# Reading a nanobody interface on PilT

The starting design is a 112-residue nanobody set against a largely helical face of the bacterial twitching motility protein PilT.

Target sequence, possibly a single domain: MKLLLDTHAFLWWITGSEHLSEPARAAIADGANEVYFSAASGWELAIKASLGRVVLPDALEEFMSEQLATNGFDVLPIHLRHALGVRGLPDLHRDPFDRILIAQAIAEGMSLVSGDPRITQYRADVLW

Starting design: EVQLVESGGGLVQAGGSLRLSCVASGIKLIDPPMAWYRQPPGNERDWVATILGSWTFYADSVKGRFTVSRDNAKNTLYLQMNSLEPEDTATYYCWDYEYDIWGQGTLVTVSS

Predicted complex (target, then binder):
Amino acid sequence: MKLLLDTHAFLWWITGSEHLSEPARAAIADGANEVYFSAASGWELAIKASLGRVVLPDALEEFMSEQLATNGFDVLPIHLRHALGVRGLPDLHRDPFDRILIAQAIAEGMSLVSGDPRITQYRADVLW
Amino acid sequence: EVQLVESGGGLVQAGGSLRLSCVASGIKLIDPPMAWYRQPPGNERDWVATILGSWTFYADSVKGRFTVSRDNAKNTLYLQMNSLEPEDTATYYCWDYEYDIWGQGTLVTVSS
Repeated sequence: MKLLLDTHAFLWWITGSEHLSEPARAAIADGANEVYFSAASGWELAIKASLGRVVLPDALEEFMSEQLATNGFDVLPIHLRHALGVRGLPDLHRDPFDRILIAQAIAEGMSLVSGDPRITQYRADVLW
Repeated sequence: EVQLVESGGGLVQAGGSLRLSCVASGIKLIDPPMAWYRQPPGNERDWVATILGSWTFYADSVKGRFTVSRDNAKNTLYLQMNSLEPEDTATYYCWDYEYDIWGQGTLVTVSS
């Protein structure tokens, strides 16, 4: 399976949080699955850090690269087809980062790993 | 409603120490990213320290002097500040990534 992590699922995985569901943990841990981290989630993290008016920890980019490599996660860039695919999503909620993740999951045939009940209402394949 | 409340600020002499607390209410603090920021008088808010699970990160200006930690059982984020300098004078805020909220701030004044 190809898995796309939402931003919270990624953070909960790398911290070992109990918030990550048992099915999500098992799926991410399964070496037969390809696990992706979206550039959109990287952008969300960068924006939230910059709202504090401070450059992220010494090397956010370096920290992220280490975590992606250590966990064997691939980066999914944002392509134009992903961005335009947002237009076809029903107007169920307004978070632009969630909407681009949903569009990417649909376009790339990935299962979106998310515990947000609002995301499960889309036609995307959601694992939690 | 989710709230963060800082405490532990005050007046301290240069070279002294303070421990700030940030207590969350309306949520459980379970390993979300959290941070301390400070706003010196008349200046913009600056990043101080971040905690993410077991990882801690510090601004260069406070490395070796400040330690961020978290007690999930007490729903509290801490900032231990040692070897304080007058330049550390600021209102200190805690921030929570999950809810994108700030506390009200606690004033730290370091006298020469």

Numbering is sequential along each chain, with no antibody scheme. In the binder's CDR1 loop, I30 rests on target H19 and P33 on target L11. CDR2 gathers L52, W55 and F57 around target F63. In CDR3, W95 meets target K48, Y97 hydrogen-bonds to target E44, and E98 lies against target H8. Framework residues Y37 and W47 touch target V54 and P57, respectively.

Every structure and outcome here comes from a computational prediction, and no binding has been measured. Each candidate adds mutations to the best design so far.

## The CDR loops against the target's helices

What does D31G + G53D + Y58M do? Binder D31 grazes target T15 and S17, G53 grazes target T15, and Y58 has no consistent partner.

Prediction: The candidate comes out behind the starting design, with no reliable pose. Added flexibility at 31 or a charge at 53 may unsettle the loops.

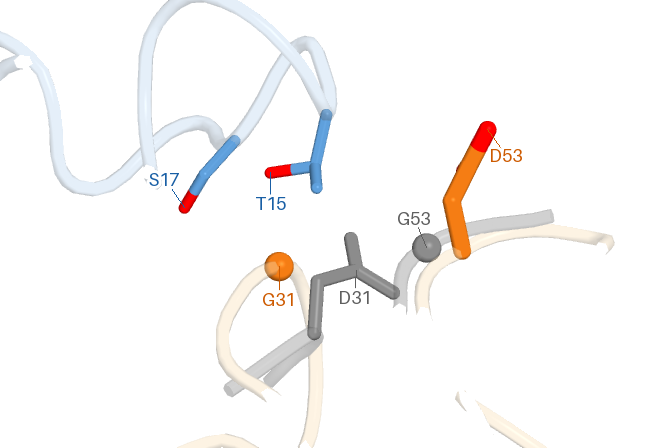
D31G and G53D are shown near target T15 and S17, with old side chains in gray, new ones in orange and target residues in blue. Dashes in these pictures mark polar contacts in a single prediction; the text goes by what most predictions agree on, which may be fewer bonds.

How does G53Q + Y97I fare? G53 only brushes target T15, whereas Y97 lies against target L11, L45 and K48 and bonds to target E44.

Prediction: It comes out far behind, and its placement is uncertain. Isoleucine is hydrophobic but lacks tyrosine's reach and hydroxyl, a plausible cost here.

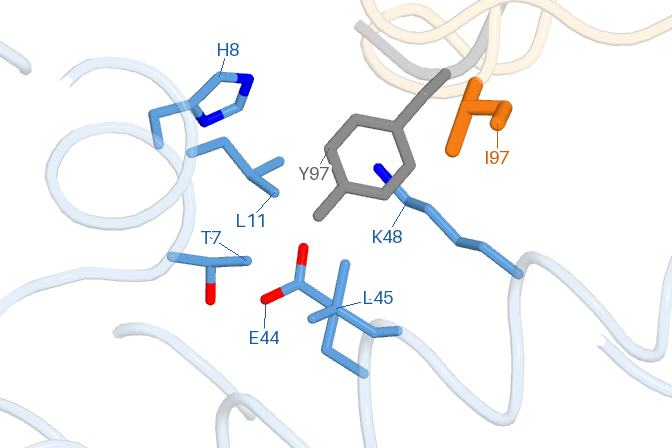
Y97I is laid onto the earlier pose among target L11, E44, L45 and K48.

What about W55S + Y97F + E98R? W55 covers target I14, F63 and Q67, Y97 bonds to target E44, and E98 meets target H8.

Prediction: This one lands far behind, without a dependable pose. Phenylalanine cannot make the hydroxyl's bond, serine gives up a broad ring, and arginine reverses a charge. Any of these could matter.

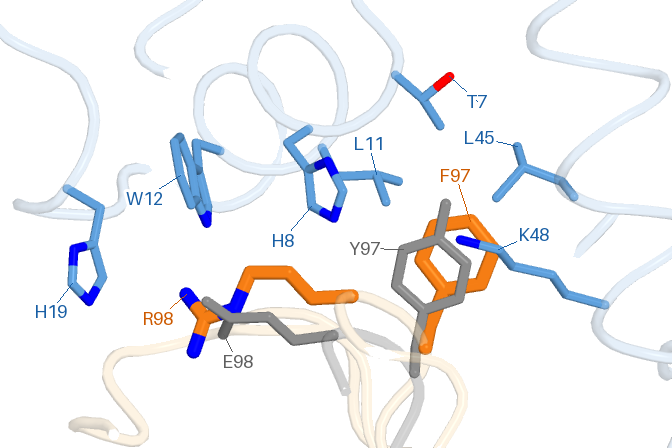
Y97F and E98R appear with target H8, L11, L45 and K48.

Where does L52Y + Y58T lead? L52 sits against target T15 and F63, while Y58 makes no lasting contact.

Prediction: The pair comes out far behind, with no settled placement. Tyrosine may be too bulky and polar for the leucine's spot.

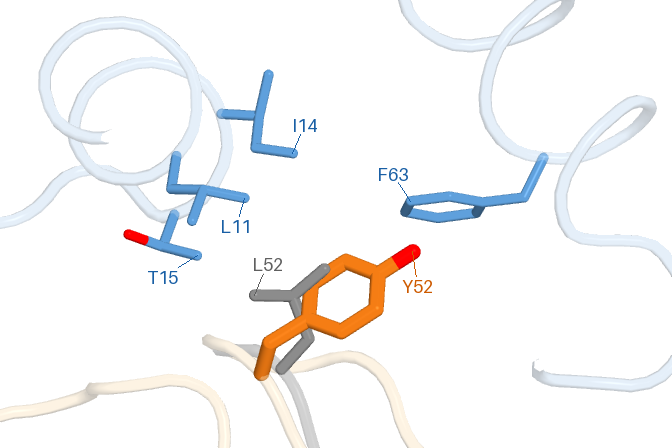
L52Y is overlaid on the earlier pose beside target L11, I14, T15 and F63.

And L52F + Y58L, which again replaces the leucine on target T15 and F63 and the unengaged tyrosine?

Prediction: It comes out behind, its pose unresolved. The smaller setback could reflect phenylalanine's lack of a hydroxyl, but position 58 differs too.

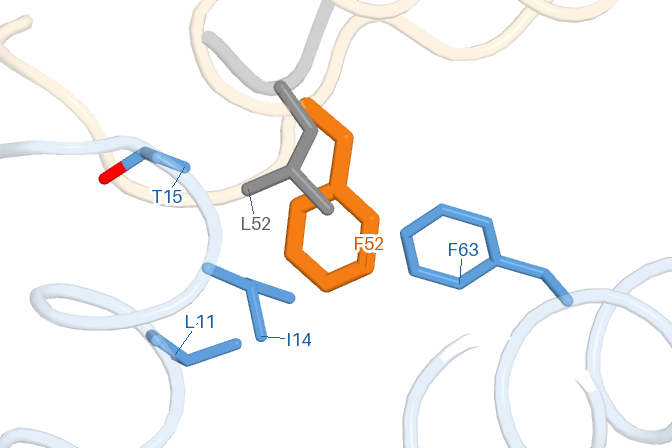
L52F is shown with target L11, I14, T15 and F63.

What follows from D31N + G53T + F57M? D31 and G53 skim target T15, D31 also skims target S17, and F57 leans on target F63.

Prediction: The candidate falls far behind and cannot be placed with confidence, so the starting design stays. Flexible methionine may replace a flat ring poorly, or position 53 may need glycine's backbone freedom.

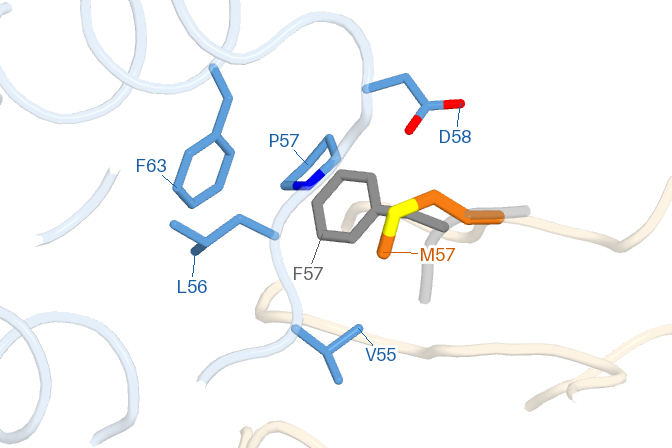
F57M appears near target L56, P57 and F63.

## The patches around target F63 and H8

How does L29Q + F57W + E98F compare? L29 has no regular partner, F57 touches target F63, and E98 touches target H8.

Prediction: It comes out ahead, and all three mutations carry forward. W57 spans target L56, A59 and F63, F98 covers target H8, L11 and W12, and Q29 brushes target S17 and H19. Binder P32 gains target T15, while I30 loses target H19. The new rings probably bury more nonpolar surface, though neither is tested alone.

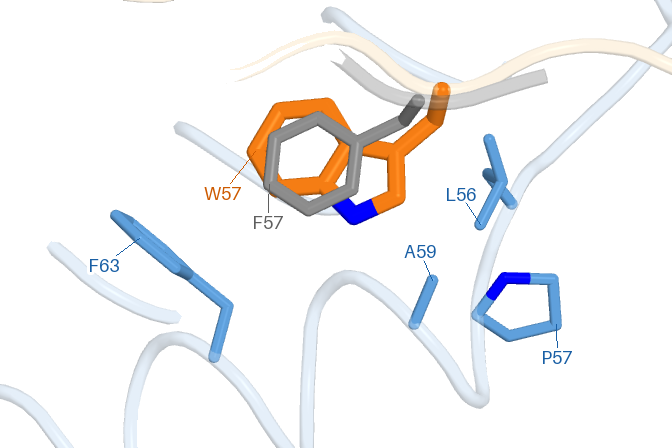
F57W is shown with target L56, P57, A59 and F63.

What happens with Q29N + P33Q + L52Y? Q29 lightly meets target S17 and H19, P33 grazes target L11, and L52 now nestles among target L11, T15 and F63.

Prediction: It comes out far behind the best design so far, with no trustworthy pose. Crowding at 52 is again a possibility, as is a poor match between glutamine and nonpolar target L11.

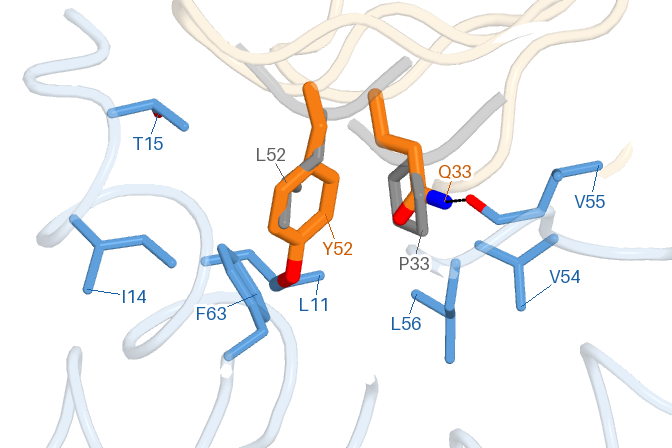
L52Y and P33Q appear with target L11, T15, V54 and F63.

What is the effect of D31S + L52I + F98L? D31 now hydrogen-bonds to target S17, L52 contacts target L11, T15 and F63, and F98 covers target H8, L11 and W12.

Prediction: The result is far behind, and the pose is uncertain. Isoleucine branches closer to the backbone than leucine, so shape may matter at 52, although the other mutations could be responsible.

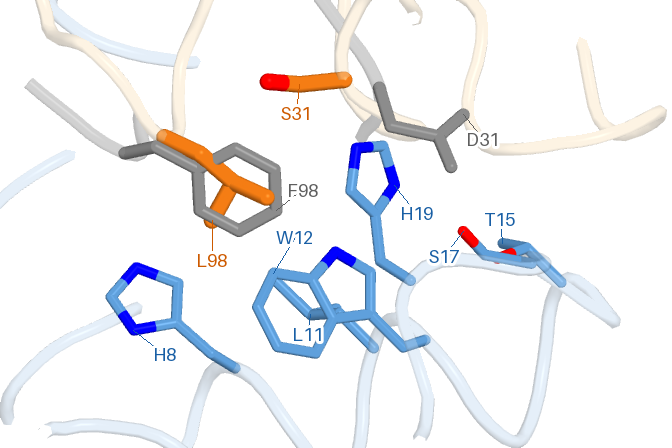
F98L and D31S are shown near target H8, W12 and S17.

How about W55Y + F98Q? W55 lies across target I14, F63 and Q67, and F98 across target H8, L11 and W12.

Prediction: This candidate comes out behind, lacking a reliable placement. Both mutations reduce nonpolar surface, but without contacts to inspect, the cause stays open.

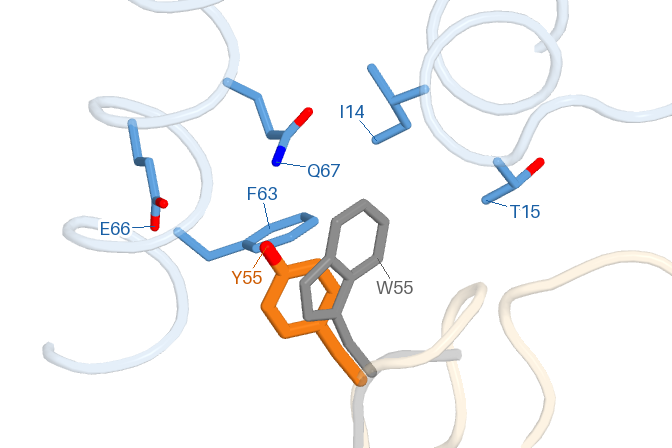
W55Y appears beside target I14, F63 and Q67.

Where does L52F + Y97T + F98L end up? All three original residues touch target L11. L52 also reaches target F63, Y97 bonds to target E44, and F98 meets target W12.

Prediction: It ends up far behind, with no clear pose. Threonine has a hydroxyl but is probably too short to put it where tyrosine does, and the ring at 52 may add strain.

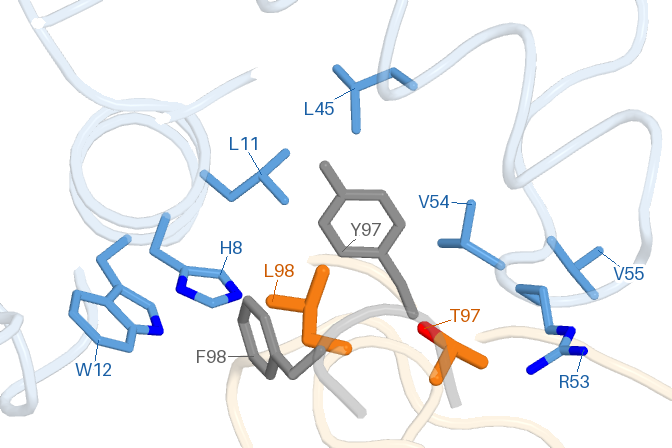
Y97T and F98L are shown with target H8, L11, W12 and L45.

What comes of L52F + W57L + Y97Q? L52 and W57 share target F63, while Y97 fits among target T7, L11, E44, L45 and K48.

Prediction: The trio comes out far behind, its position unresolved. Glutamine can hydrogen-bond but offers no ring, and the CDR2 mutations may disturb a second patch at the same time.

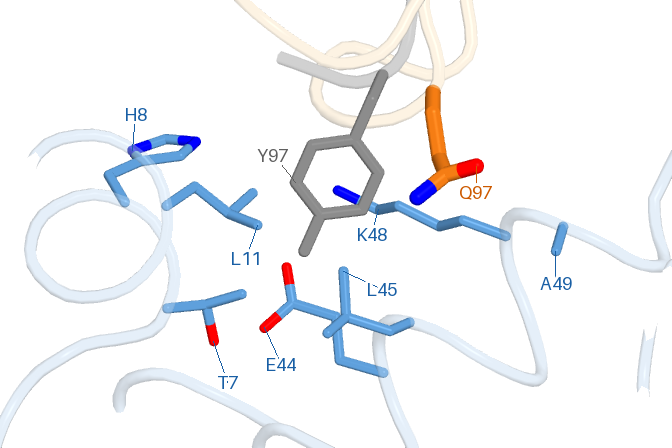
Y97Q is laid onto the earlier pose among target T7, L11, E44, L45 and K48.

## CDR1 and the rim of the interface

What does Q29L + P33L + F98E bring? It restores two starting residues. Q29 grazes target S17 and H19, P33 grazes target L11, and F98 covers target H8, L11 and W12.

Prediction: It comes out ahead and becomes the best design so far. L29 rests on target H19 and forms a backbone hydrogen bond with it, L33 brushes target L11 and L45, and E98 keeps only target H8. Binder P32 gains target W12 and Y97 gains target H8, while D31 loses its bond to target S17. Replacing a rigid proline may let CDR1 settle differently. Only P33L + F57W now separates this design from the start, so that pair is enough for a predicted gain.

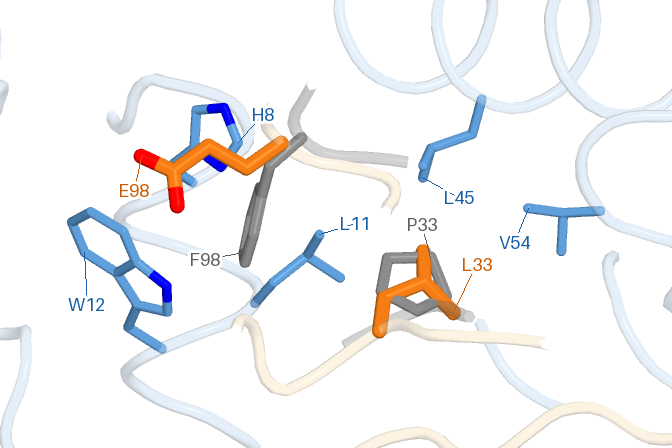
F98E and P33L appear with target H8, L11, W12 and L45.

How does D31N + W55F + D100S do? D31 now skims target H8 and W12, W55 covers target I14, F63 and Q67, and D100 has no stable contact.

Prediction: It comes out about level and is not kept. In a shifted pose, N31 grazes target H8, F55 meets target T15 and F63, and S100 reaches target K48. Binder Y37 gains a hydrogen bond to the backbone of target V55, while L29 loses its bond to target H19. Gains and losses seem to cancel.

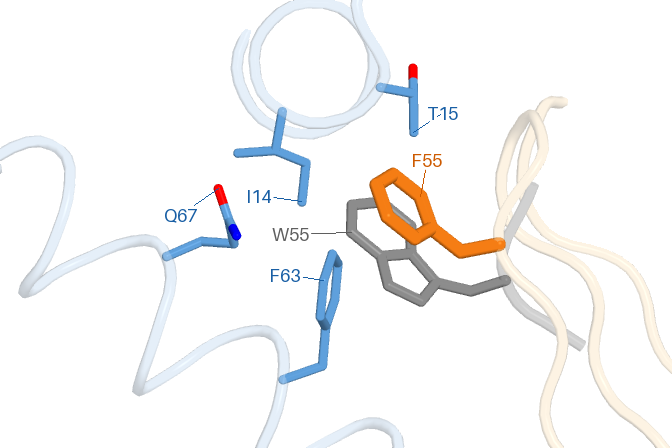
W55F is shown beside target I14, T15, F63 and Q67.

What about P32Y + T50F? P32 sits on target W12 and T15, and T50 on target L56.

Prediction: The pair comes out behind. The binder shifts, with F50 against target P57 and L60 and Y32 scarcely reaching target W12. Despite some new contacts elsewhere, L29 lets go of target H19 and W55 of target Q67. The larger side chains may push the binder out of a better fit.

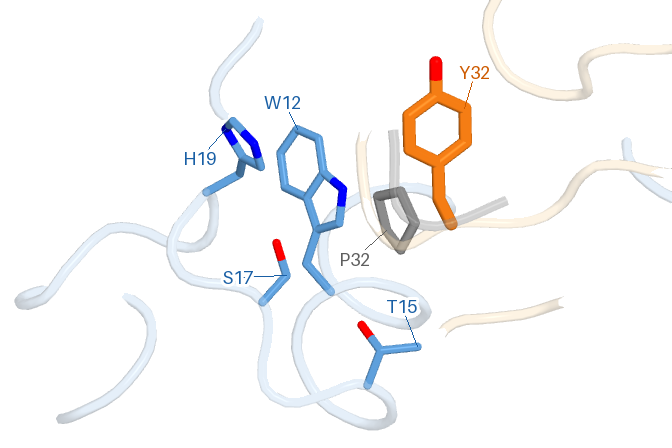
P32Y appears near target W12, T15, S17 and H19.

How does L29V + G53S + Y97D turn out? L29 holds target H19 and G53 brushes target T15. Y97 bonds to target E44 and now has a backbone hydrogen bond with target K48.

Prediction: It comes out far behind, with no dependable placement. Aspartate would bring a negative charge near target E44 while removing the ring, both likely penalties.

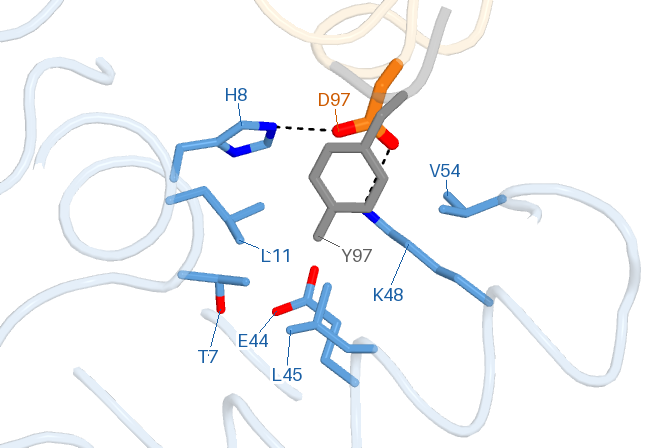
Y97D is shown among target L11, E44, L45 and K48.

And P32D + Y97R + D100P? P32 rests on target W12 and T15, Y97 occupies the site beside target E44, and D100 is unengaged.

Prediction: This candidate finishes far behind, its pose uncertain. Arginine could in principle pair with target E44, but may suit neighboring target L11 and K48 poorly. The other mutations could also distort their loops.

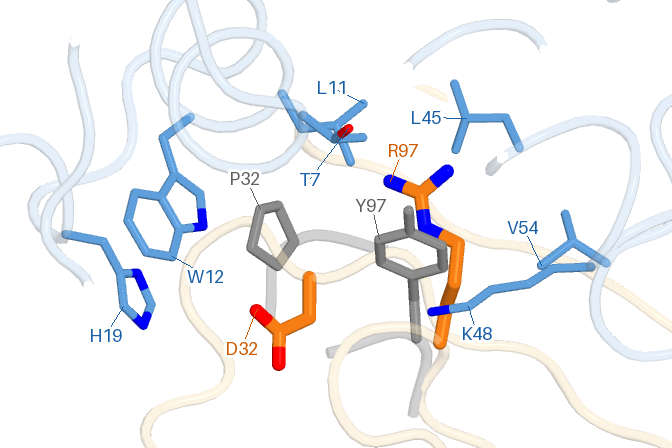
Y97R and P32D are overlaid on the earlier pose near target L11, W12, L45 and K48.

What results from D31E + E98F? D31 only skims target H8 and W12, and E98 lies against target H8.

Prediction: The candidate comes out ahead, and both mutations are kept. E31 hydrogen-bonds to target W12 and rests on target H19, while F98 covers target H8 and W12. Glutamate's extra carbon plausibly brings its carboxylate within reach of the tryptophan's NH, and phenylalanine may suit the two target rings. Their shares cannot be separated.

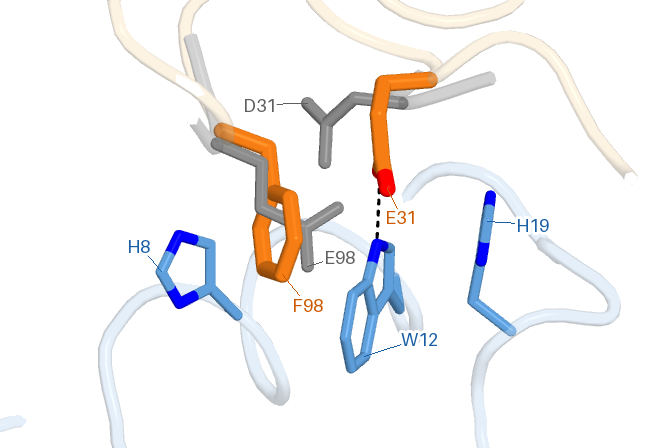
E98F and D31E appear with target H8, W12 and H19.

Where does L33H + Y58F stand? L33 lightly touches target L11, and Y58 now grazes target L56.

Prediction: It comes out far behind, without a reliable pose. Such faint contacts do not explain so large a drop, though polar histidine might disrupt packing at the base of CDR1.

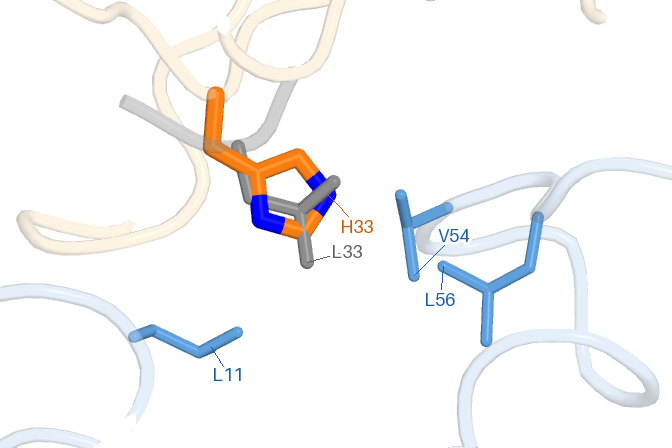
L33H is shown near target L11, V54 and L56.

## The interface as a whole

The best design overall carries D31E + P33L + F57W + E98F. It comes out far ahead of the start in the prediction, with a confidently modelled interface.

Final design: EVQLVESGGGLVQAGGSLRLSCVASGIKLIEPLMAWYRQPPGNERDWVATILGSWTWYADSVKGRFTVSRDNAKNTLYLQMNSLEPEDTATYYCWDYFYDIWGQGTLVTVSS

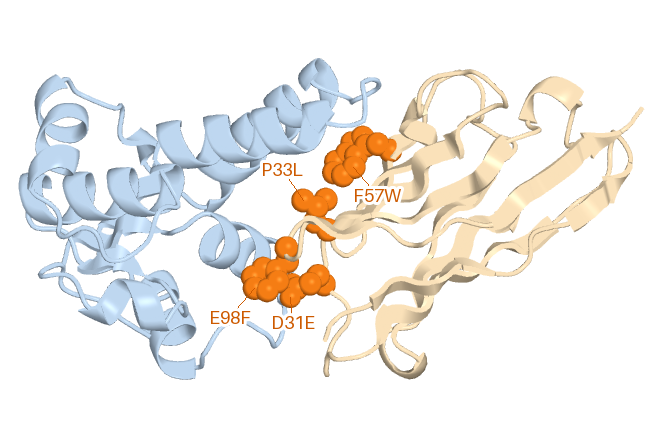
The final complex shows the target in pale blue and the binder in pale orange, with side chains that differ from the start as orange spheres.

The predictions favor tyrosine at binder position 97, its ring against target T7, L11, L45 and K48 and its hydroxyl bonded to target E44. They also favor leucine at 52, against target L11, T15 and F63. Every candidate replacing either falls behind, although always with other mutations alongside.

Aromatic side chains at 55 and 57 complete the cover of target F63. The best design has tryptophan at both, though phenylalanine at 55 holds level in one combination. Phenylalanine at 98 suits target H8 and W12, but glutamate there also appears in a candidate that comes out ahead.

In CDR1, the favored arrangement has L29 on target H19, E31 bonded to target W12, compact P32 on target W12 and T15, and leucine at 33. The predictions discourage combinations that put polar residues at 33, replace G53, enlarge 32 and 50 together, add a ring at 52, or remove the ring at 57 or 97.